Q: The target is methylated-DNA--[protein]-cysteine S-methyltransferase, a DNA repair protein: MQITDFERKVYAACSKIRKGRVSTYVEIARAIGNPNASRAVGNALNKNPFRKVPCHRVVCSDGRIGGFAHGPKRKRIILEKEGVGTEKGRIRDFGRAFQPLR

The starting design is an 89-residue minibinder: QSQEEKDELLMGAMLIGIINYLKEKPPEIKEKFKEIYKENKDDPFKAWIEFMKLIQEIDEDEDEDGGYIEFGEAENAEEAKKKLEELLA

Backbone model:
């Protein structure tokens, strides 16, 4: 029922990622003040109860698409629909797609 | 950047997201958000959670691409709170 402070911050930071862009588990962890918590960020996103939070826009820092609550195929489809190219489980042109978080 | 500064930037971004969602909503929807804001005035993170729950209820039967909430940048939470209060007035 209750969402932890950590989880709230993860969802808020995730929501800063614009359509057509991606960010990373590590970048979210850094932006919320817990730079070593990227795995916990992934767990929080997998449990996200809000459809309007764009969890599919969070990928691995090495450019791999990574996991998704609804499966990696669905994640890829949504990303492609938003204009983010993918190939062989990776973000095509990751440097261009990457959005740093403030 | 201190933890307090990071939290303030996130809170501001959260509130800007709610503002962006509400811009095109009819007054009866804005009134529901006004009640949540009044009930949670001293806890913006809790208010945001309640806002997100209400958004999910409002859009439950939406089959359109109800796009994702797009946050903006705010200098601080007070700036965002002022904008939200103006929108809900």
């Amino acid at each position: 029922m209750q969402i932890t402070d950590f989880e709230r911050k993860v969802y808020a930071a995730c929501s800063k990622i614009r359509k057509g862009r991606v960010s990373t588990y590590v970048e979210i962890a850094r932006a919320i003040g817990n730079p070593n918590a990227s795995r916990a960020v992934g767990n929080a996103l997998n449990k996200n109860p809000f459809r309007k939070v764009p969890c599919h826009r969070v990928v691995c820092s090495d450019g791999r698409i990574g996991g998704f609550a609804h499966g990696p195929k669905r994640k890829r489809i949504i990303l492609e629909k938003e204009g983010v190219g993918t190939e062989k489980g990776r973000i095509r042109d990751f440097g261009r797609a990457f959005q740093p978080l403030r | 950047q201190s933890q307090e500064e990071k939290d303030e930037l996130l809170m501001g971004a959260m509130l800007i997201g709610i503002i962006n969602y509400l811009k095109e909503k009819p007054p009866e929807i804005k009134e529901k958000f006004k009640e949540i804001y009044k009930e949670n005035k001293d806890d913006p993170f809790k208010a945001w959670i309640e806002f997100m729950k209400l958004i999910q209820e409002i859009d439950e039967d939406e089959d359109e691409d109800g796009g994702y909430i797009e946050f903006g940048e705010a200098e601080n939470a007070e700036e965002a709170k002022k904008k939200l209060e103006e929108l809900l007035a």

How does it sit?

A: Its first helix lies against target Lys9, Ala12 and Ile32, and its third spans target Arg8 and Phe50. A following loop runs past target Lys52 and Ser15. All structures and binding outcomes here are computed predictions, not measurements.

Q: What does K53E do?

A: Binder Lys53, in the third helix, only grazes target Met1 and Phe50. The mutant ranks about the same, so the start remains the current lead. Glutamate rests against Phe50, and charge here seems to matter little.

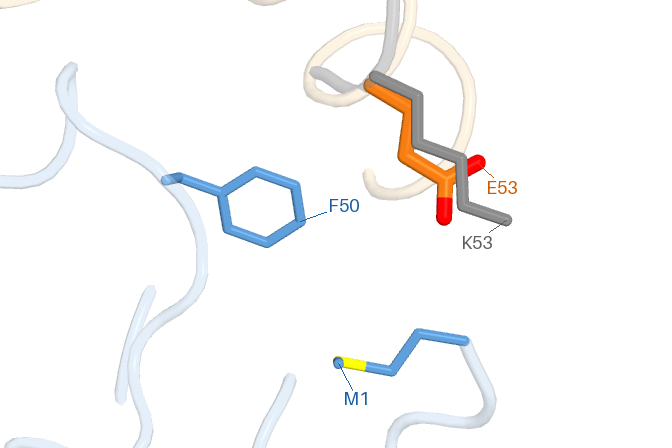
K53E beside target Met1 and Phe50, with the old side chain gray, the new orange and target residues blue. These views use one predicted model apiece and draw its polar contacts as dashes; the text follows the consensus of the predictions, so the two can differ.

Q: And Q3E/F45K/W48N/G72D?

A: On the target, binder Gln3 hydrogen-bonds to Ile32's backbone, Phe45 meets Arg8, Trp48 covers Tyr11 and Ala12, and Gly72 skims Arg18. This mutant ranks worse. Salt bridges form with target Lys9, Asp5 and Arg18, but probably cannot replace the aromatic packing.

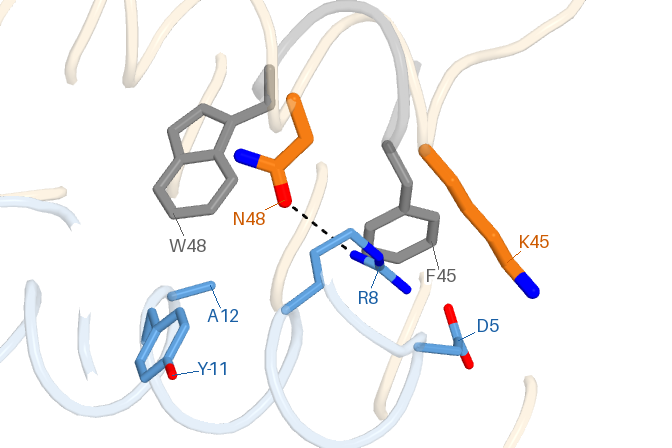
W48N and F45K with target Asp5, Arg8, Tyr11 and Ala12.

Q: What about Y68Q, in the loop?

A: Binder Tyr68 lies against target Lys52, Val53, Pro54 and His56. The ranking is essentially unchanged, and the edit is not kept. Glutamine retains only Lys52, so the ring's other contacts appear dispensable here.

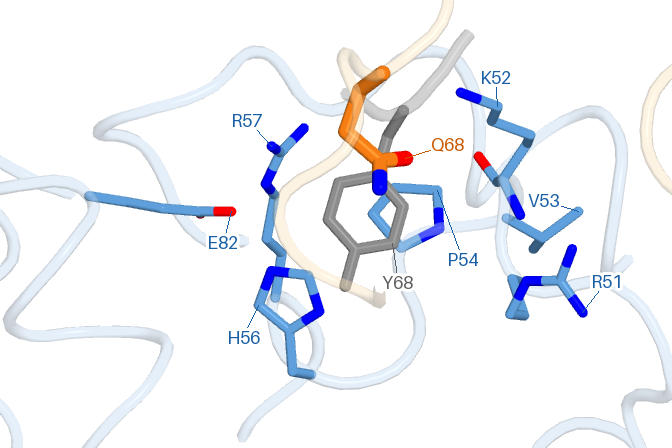
Y68Q with target Lys52, Val53, Pro54 and His56.

Q: How does K53R/F71M fare?

A: Binder Lys53 makes little contact, while loop residue Phe71 touches target Ala12, Ser15 and Lys16 and bonds through its backbone to Arg18. The pair ranks better and becomes the current lead. Arginine meets target Phe50 and hydrogen-bonds to Met1's backbone, while methionine keeps the packing without the Arg18 bond. Either edit could be responsible.

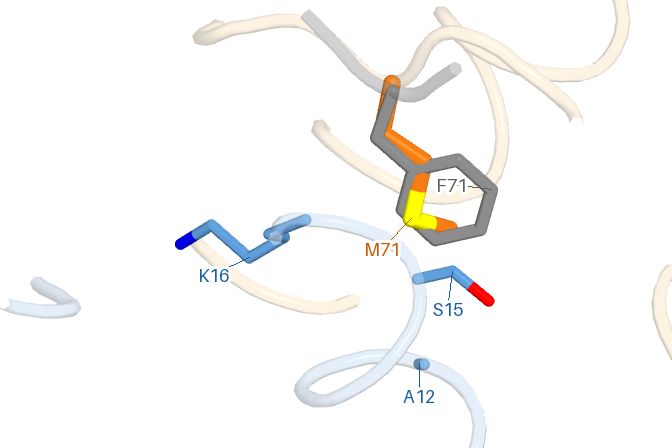
F71M with target Ala12, Ser15 and Lys16.

Q: And M71K?

A: Binder Met71 rests on target Ala12, Ser15 and Lys16. Lysine is predicted to destabilize the complex greatly. No reliable pose emerges, perhaps because Lys16 repels the added positive charge.

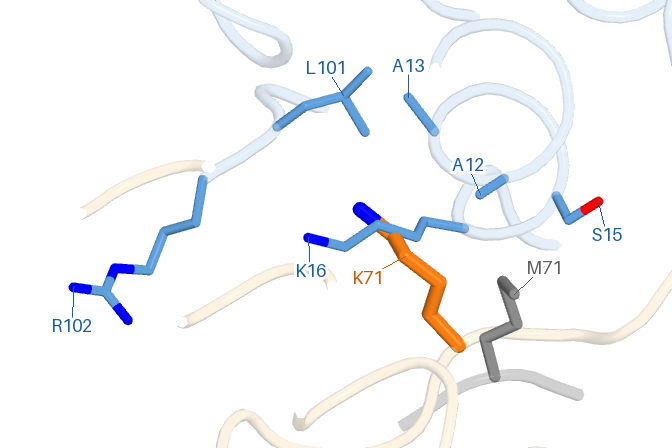
M71K overlaid on the earlier pose, near target Ala12, Ser15 and Lys16.

Q: What happens with K6E/K46I/R53Q/Y68F?

A: Binder Lys6 touches target Gly33, Lys46 grazes target Arg8, Arg53 engages target Met1 and Phe50, and Tyr68 covers the target's Lys52 stretch. The mutant ranks far worse. Without a dependable pose, contacts cannot identify the cause.

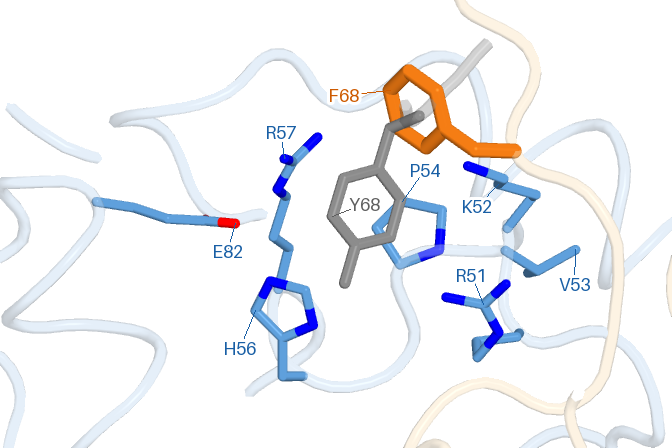
Y68F overlaid on the earlier pose, near target Lys52, Val53, Pro54 and His56.

Q: What about Q56N/D59A/E60K/M71A?

A: Binder Gln56 hydrogen-bonds to the target backbone at Pro49 and Arg51, Asp59 pairs with target Lys52, Glu60 skims target Arg51, and Met71 covers target Ala12, Ser15 and Lys16. Predicted to stabilize the complex, this set becomes the current lead. Asparagine keeps both bonds and adds target Phe50, though the Asp59 salt bridge goes. Binder Ala71 and Ile69 make backbone-to-backbone bonds with target Ser15 and Lys52, and binder Glu70 pairs with target Arg57. The loop may sit closer, but no single edit can be credited.

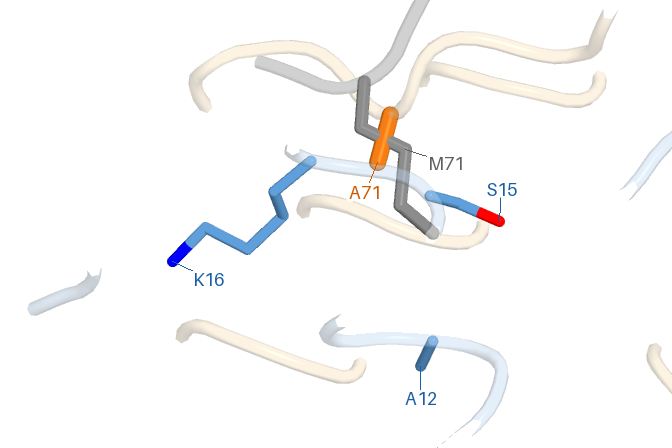
M71A with target Ala12, Ser15 and Lys16.

Q: And K60E/I69S?

A: Binder Lys60 brushes target Arg51, while Ile69 both packs and bonds with target Lys52. The mutant ranks far worse. Serine hardly reaches the target, and the salt bridge to target Arg57 disappears. Losing isoleucine plausibly loosens the loop, though the charge reversal may contribute.

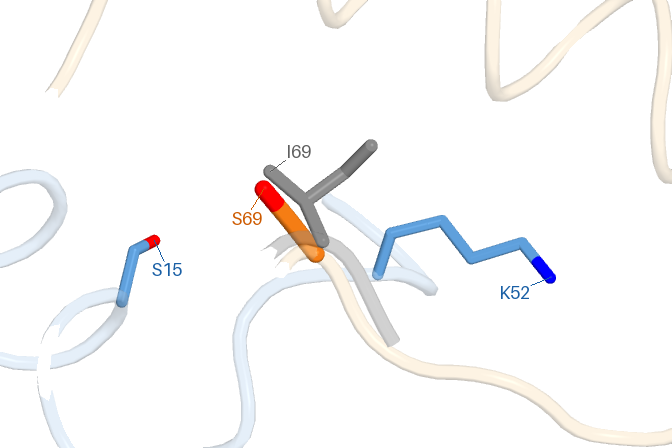
I69S with target Ser15 and Lys52.

Q: What does A71Y do?

A: Binder Ala71 touches target Ser15 and Lys16, bonding to Ser15's backbone. Tyrosine ranks worse. It keeps the packing, but that bond and the bridge to target Arg57 are lost, suggesting that bulk holds the loop away.

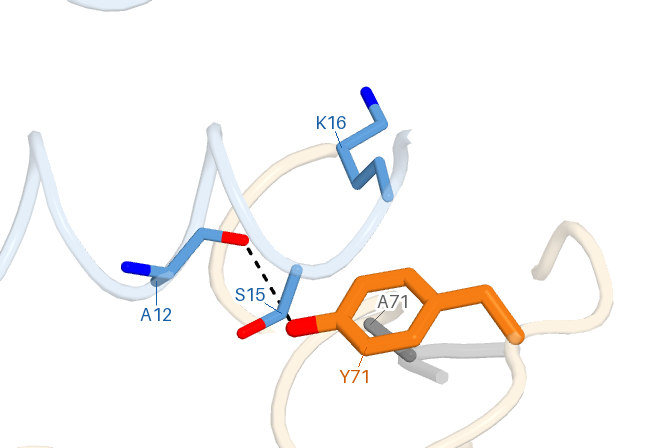
A71Y with target Ala12, Ser15 and Lys16.

Q: And I69T?

A: Binder Ile69 holds target Lys52 through packing and a backbone bond. Threonine is predicted to destabilize the complex. It keeps that bond and adds another but loses the packing, so nonpolar contact seems more valuable here.

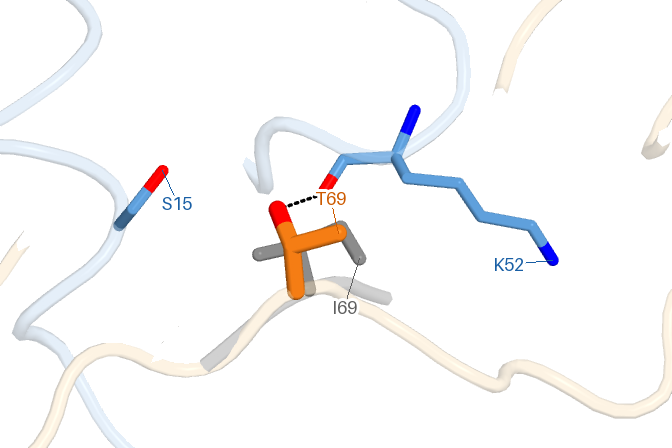
I69T with target Ser15 and Lys52.

Q: How about M14V, in the first helix?

A: In the current lead, binder Met14 touches target Arg8 and Ala12. Valine ranks far better and is carried forward. It touches only Ala12, but binder Trp48 regains target Tyr11 and Ala12, and binder Phe45 reaches target Lys9. The shorter side chain probably lets these rings settle.

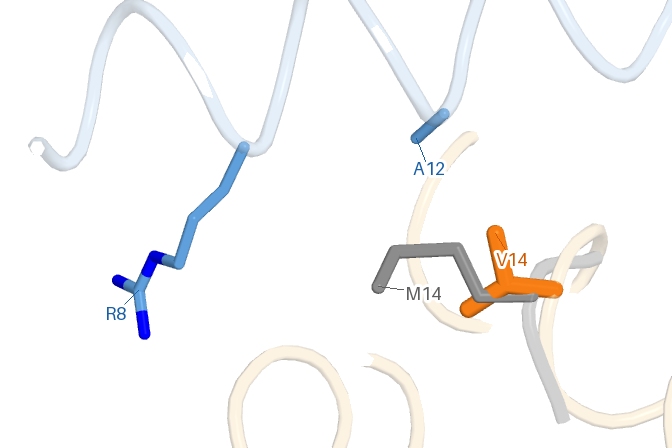
M14V with target Arg8 and Ala12.

Q: What happens with I69D?

A: Binder Ile69 still lies against target Lys52, bonded to its backbone. Aspartate ranks far worse. It makes no lasting contact and the pose shifts, suggesting that an opposite charge cannot replace nonpolar packing on this lysine.

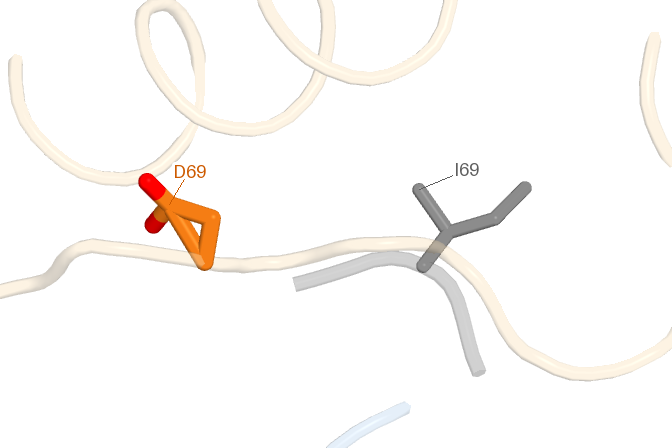
I69D, with the old binder overlaid on the new pose.

Q: And Q3N?

A: Binder Gln3, in the first helix, bonds to target Ile32's backbone. The ranking holds level, and the current lead stays. Asparagine bonds to neighbouring Gly33 instead, apparently an even trade.

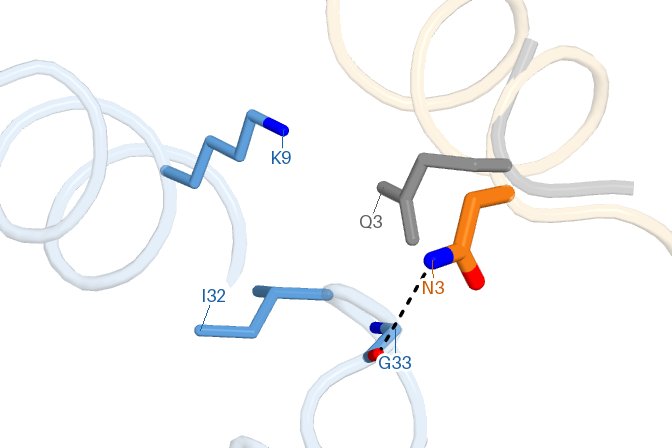
Q3N with target Lys9, Ile32 and Gly33.

Q: What about A13T/I55V/N56Q/E70M?

A: Binder Ala13 touches target Lys16, Ile55 meets target Lys52, Asn56 engages target Pro49 through Arg51, and Glu70 bonds with target Arg18, Lys19 and Arg57. A large destabilization is predicted. Threonine loses contact, and methionine merely rests on Arg18. The missing salt bridges are a likely cost, though not isolated.

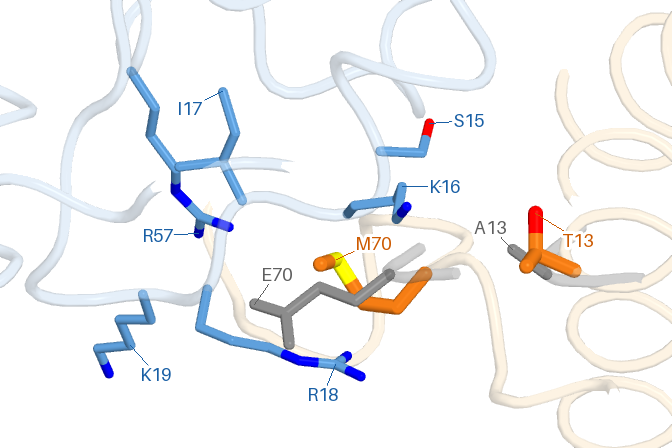
E70M and A13T with target Lys16, Arg18, Lys19 and Arg57.

Q: And R53V/K60D/D65E/G72W?

A: Binder Arg53 bonds to target Met1, Lys60's backbone to target Arg51, and Asp65 to target Lys81, while Gly72 skims target Arg18. This mutant ranks far worse. Each new residue finds a contact, but binder Glu62 and Glu64 lose salt bridges to target Lys52 and Arg74, possibly reflecting a disturbed loop.

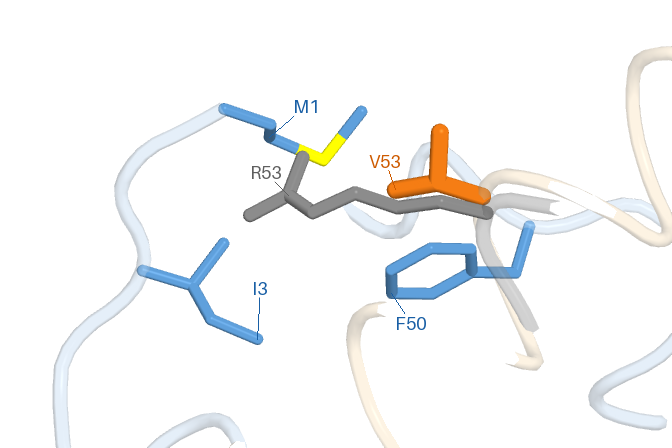
R53V with target Met1, Ile3 and Phe50.

Q: How does D7S/M52N/A59N/Y68W fare?

A: Binder Asp7 pairs with target Lys9, Met52 covers target Phe50 and Lys52, Ala59 makes little contact, and Tyr68 lines the target's Lys52 stretch. The set ranks far worse. Serine keeps only a hydrogen bond, and binder Asn52 loses contact. These losses may outweigh tryptophan's new bond to target Ser15.

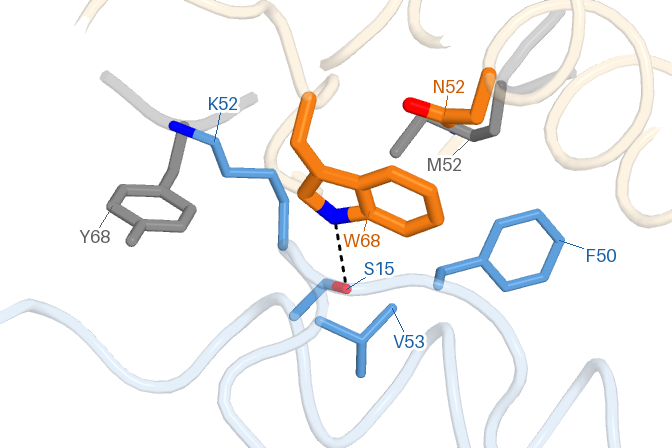
Y68W and M52N, with the old binder overlaid on the new pose, near target Ser15, Phe50, Lys52 and Val53.

Q: And I55R/E75D?

A: Binder Ile55, in the third helix, leans on target Lys52, while loop residue Glu75 grazes target Arg102. The pair is predicted to destabilize the complex severely. No trustworthy pose results; arginine beside Lys52 could be repelled.

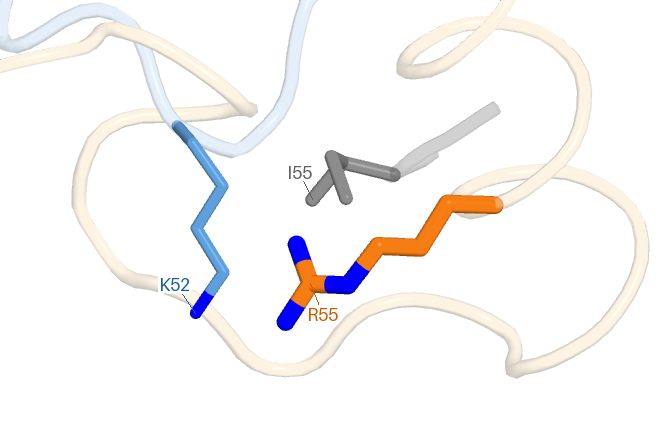
I55R overlaid on the earlier pose, beside target Lys52.

Q: What about K6E/K60R/E64T/E70S?

A: Binder Lys6 touches target Gly33 near the like-charged Arg30, and Lys60's backbone bonds to target Arg51. Binder Glu64 pairs with target Arg74, and Glu70 with target Arg18 and Arg57. The mutant ranks far worse. Its placement is uncertain, but removing two acids that face arginines plausibly hurts.

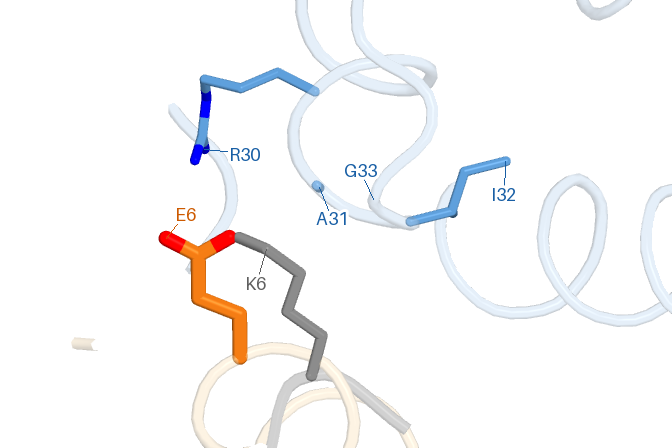
K6E overlaid on the earlier pose, near target Arg30 and Gly33.

Q: And W48V/M52L, in the third helix?

A: Binder Trp48 covers target Tyr11 and Ala12, and Met52 covers target Phe50 and Lys52. Together the edits rank far worse. Leucine meets target Phe50 and Val53, but valine makes no steady contact, pointing to the missing ring as the likelier cause.

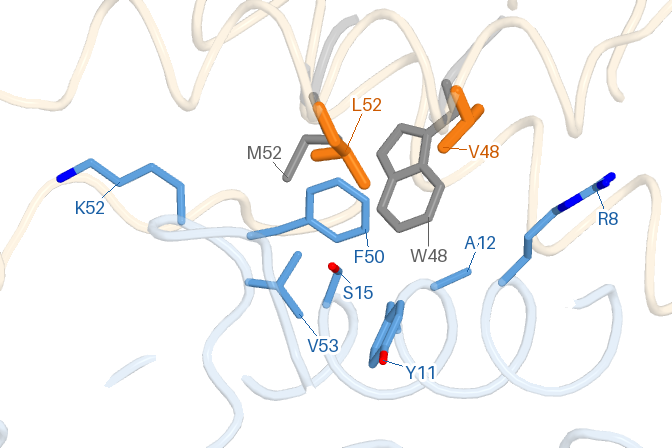
M52L and W48V with target Tyr11, Ala12, Phe50, Lys52 and Val53.

Q: Which design is best overall?

A: The one carrying M14V/K53R/Q56N/D59A/E60K/F71A, which ranks far better than the start and has a confidently predicted interface: QSQEEKDELLMGAVLIGIINYLKEKPPEIKEKFKEIYKENKDDPFKAWIEFMRLINEIAKDEDEDGGYIEAGEAENAEEAKKKLEELLA

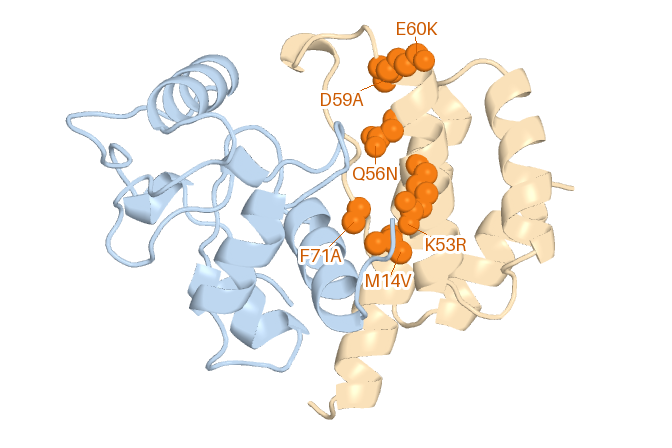
The final complex, with the target pale blue, the binder pale orange and side chains differing from the start as orange spheres.

Q: What does this target want from a binder?

A: The predictions favor close nonpolar packing beside an acidic loop that bonds to the target's backbone. Single edits give the clearest evidence: compact Val14 against target Ala12, hydrophobic Ile69 against target Lys52, and small Ala71 against target Ser15.

Combined edits suggest, less firmly, keeping binder Phe45 and Trp48 aromatic, Met52 and Ile55 nonpolar, and Asp7, Glu64 and Glu70 acidic opposite the target's basic residues. Binder positions 3, 53 and 68 each tolerate a lone substitution.

The predictions disfavor polar or acidic replacements at binder position 69, lysine or tyrosine at 71, and trading aromatic packing for extra salt bridges.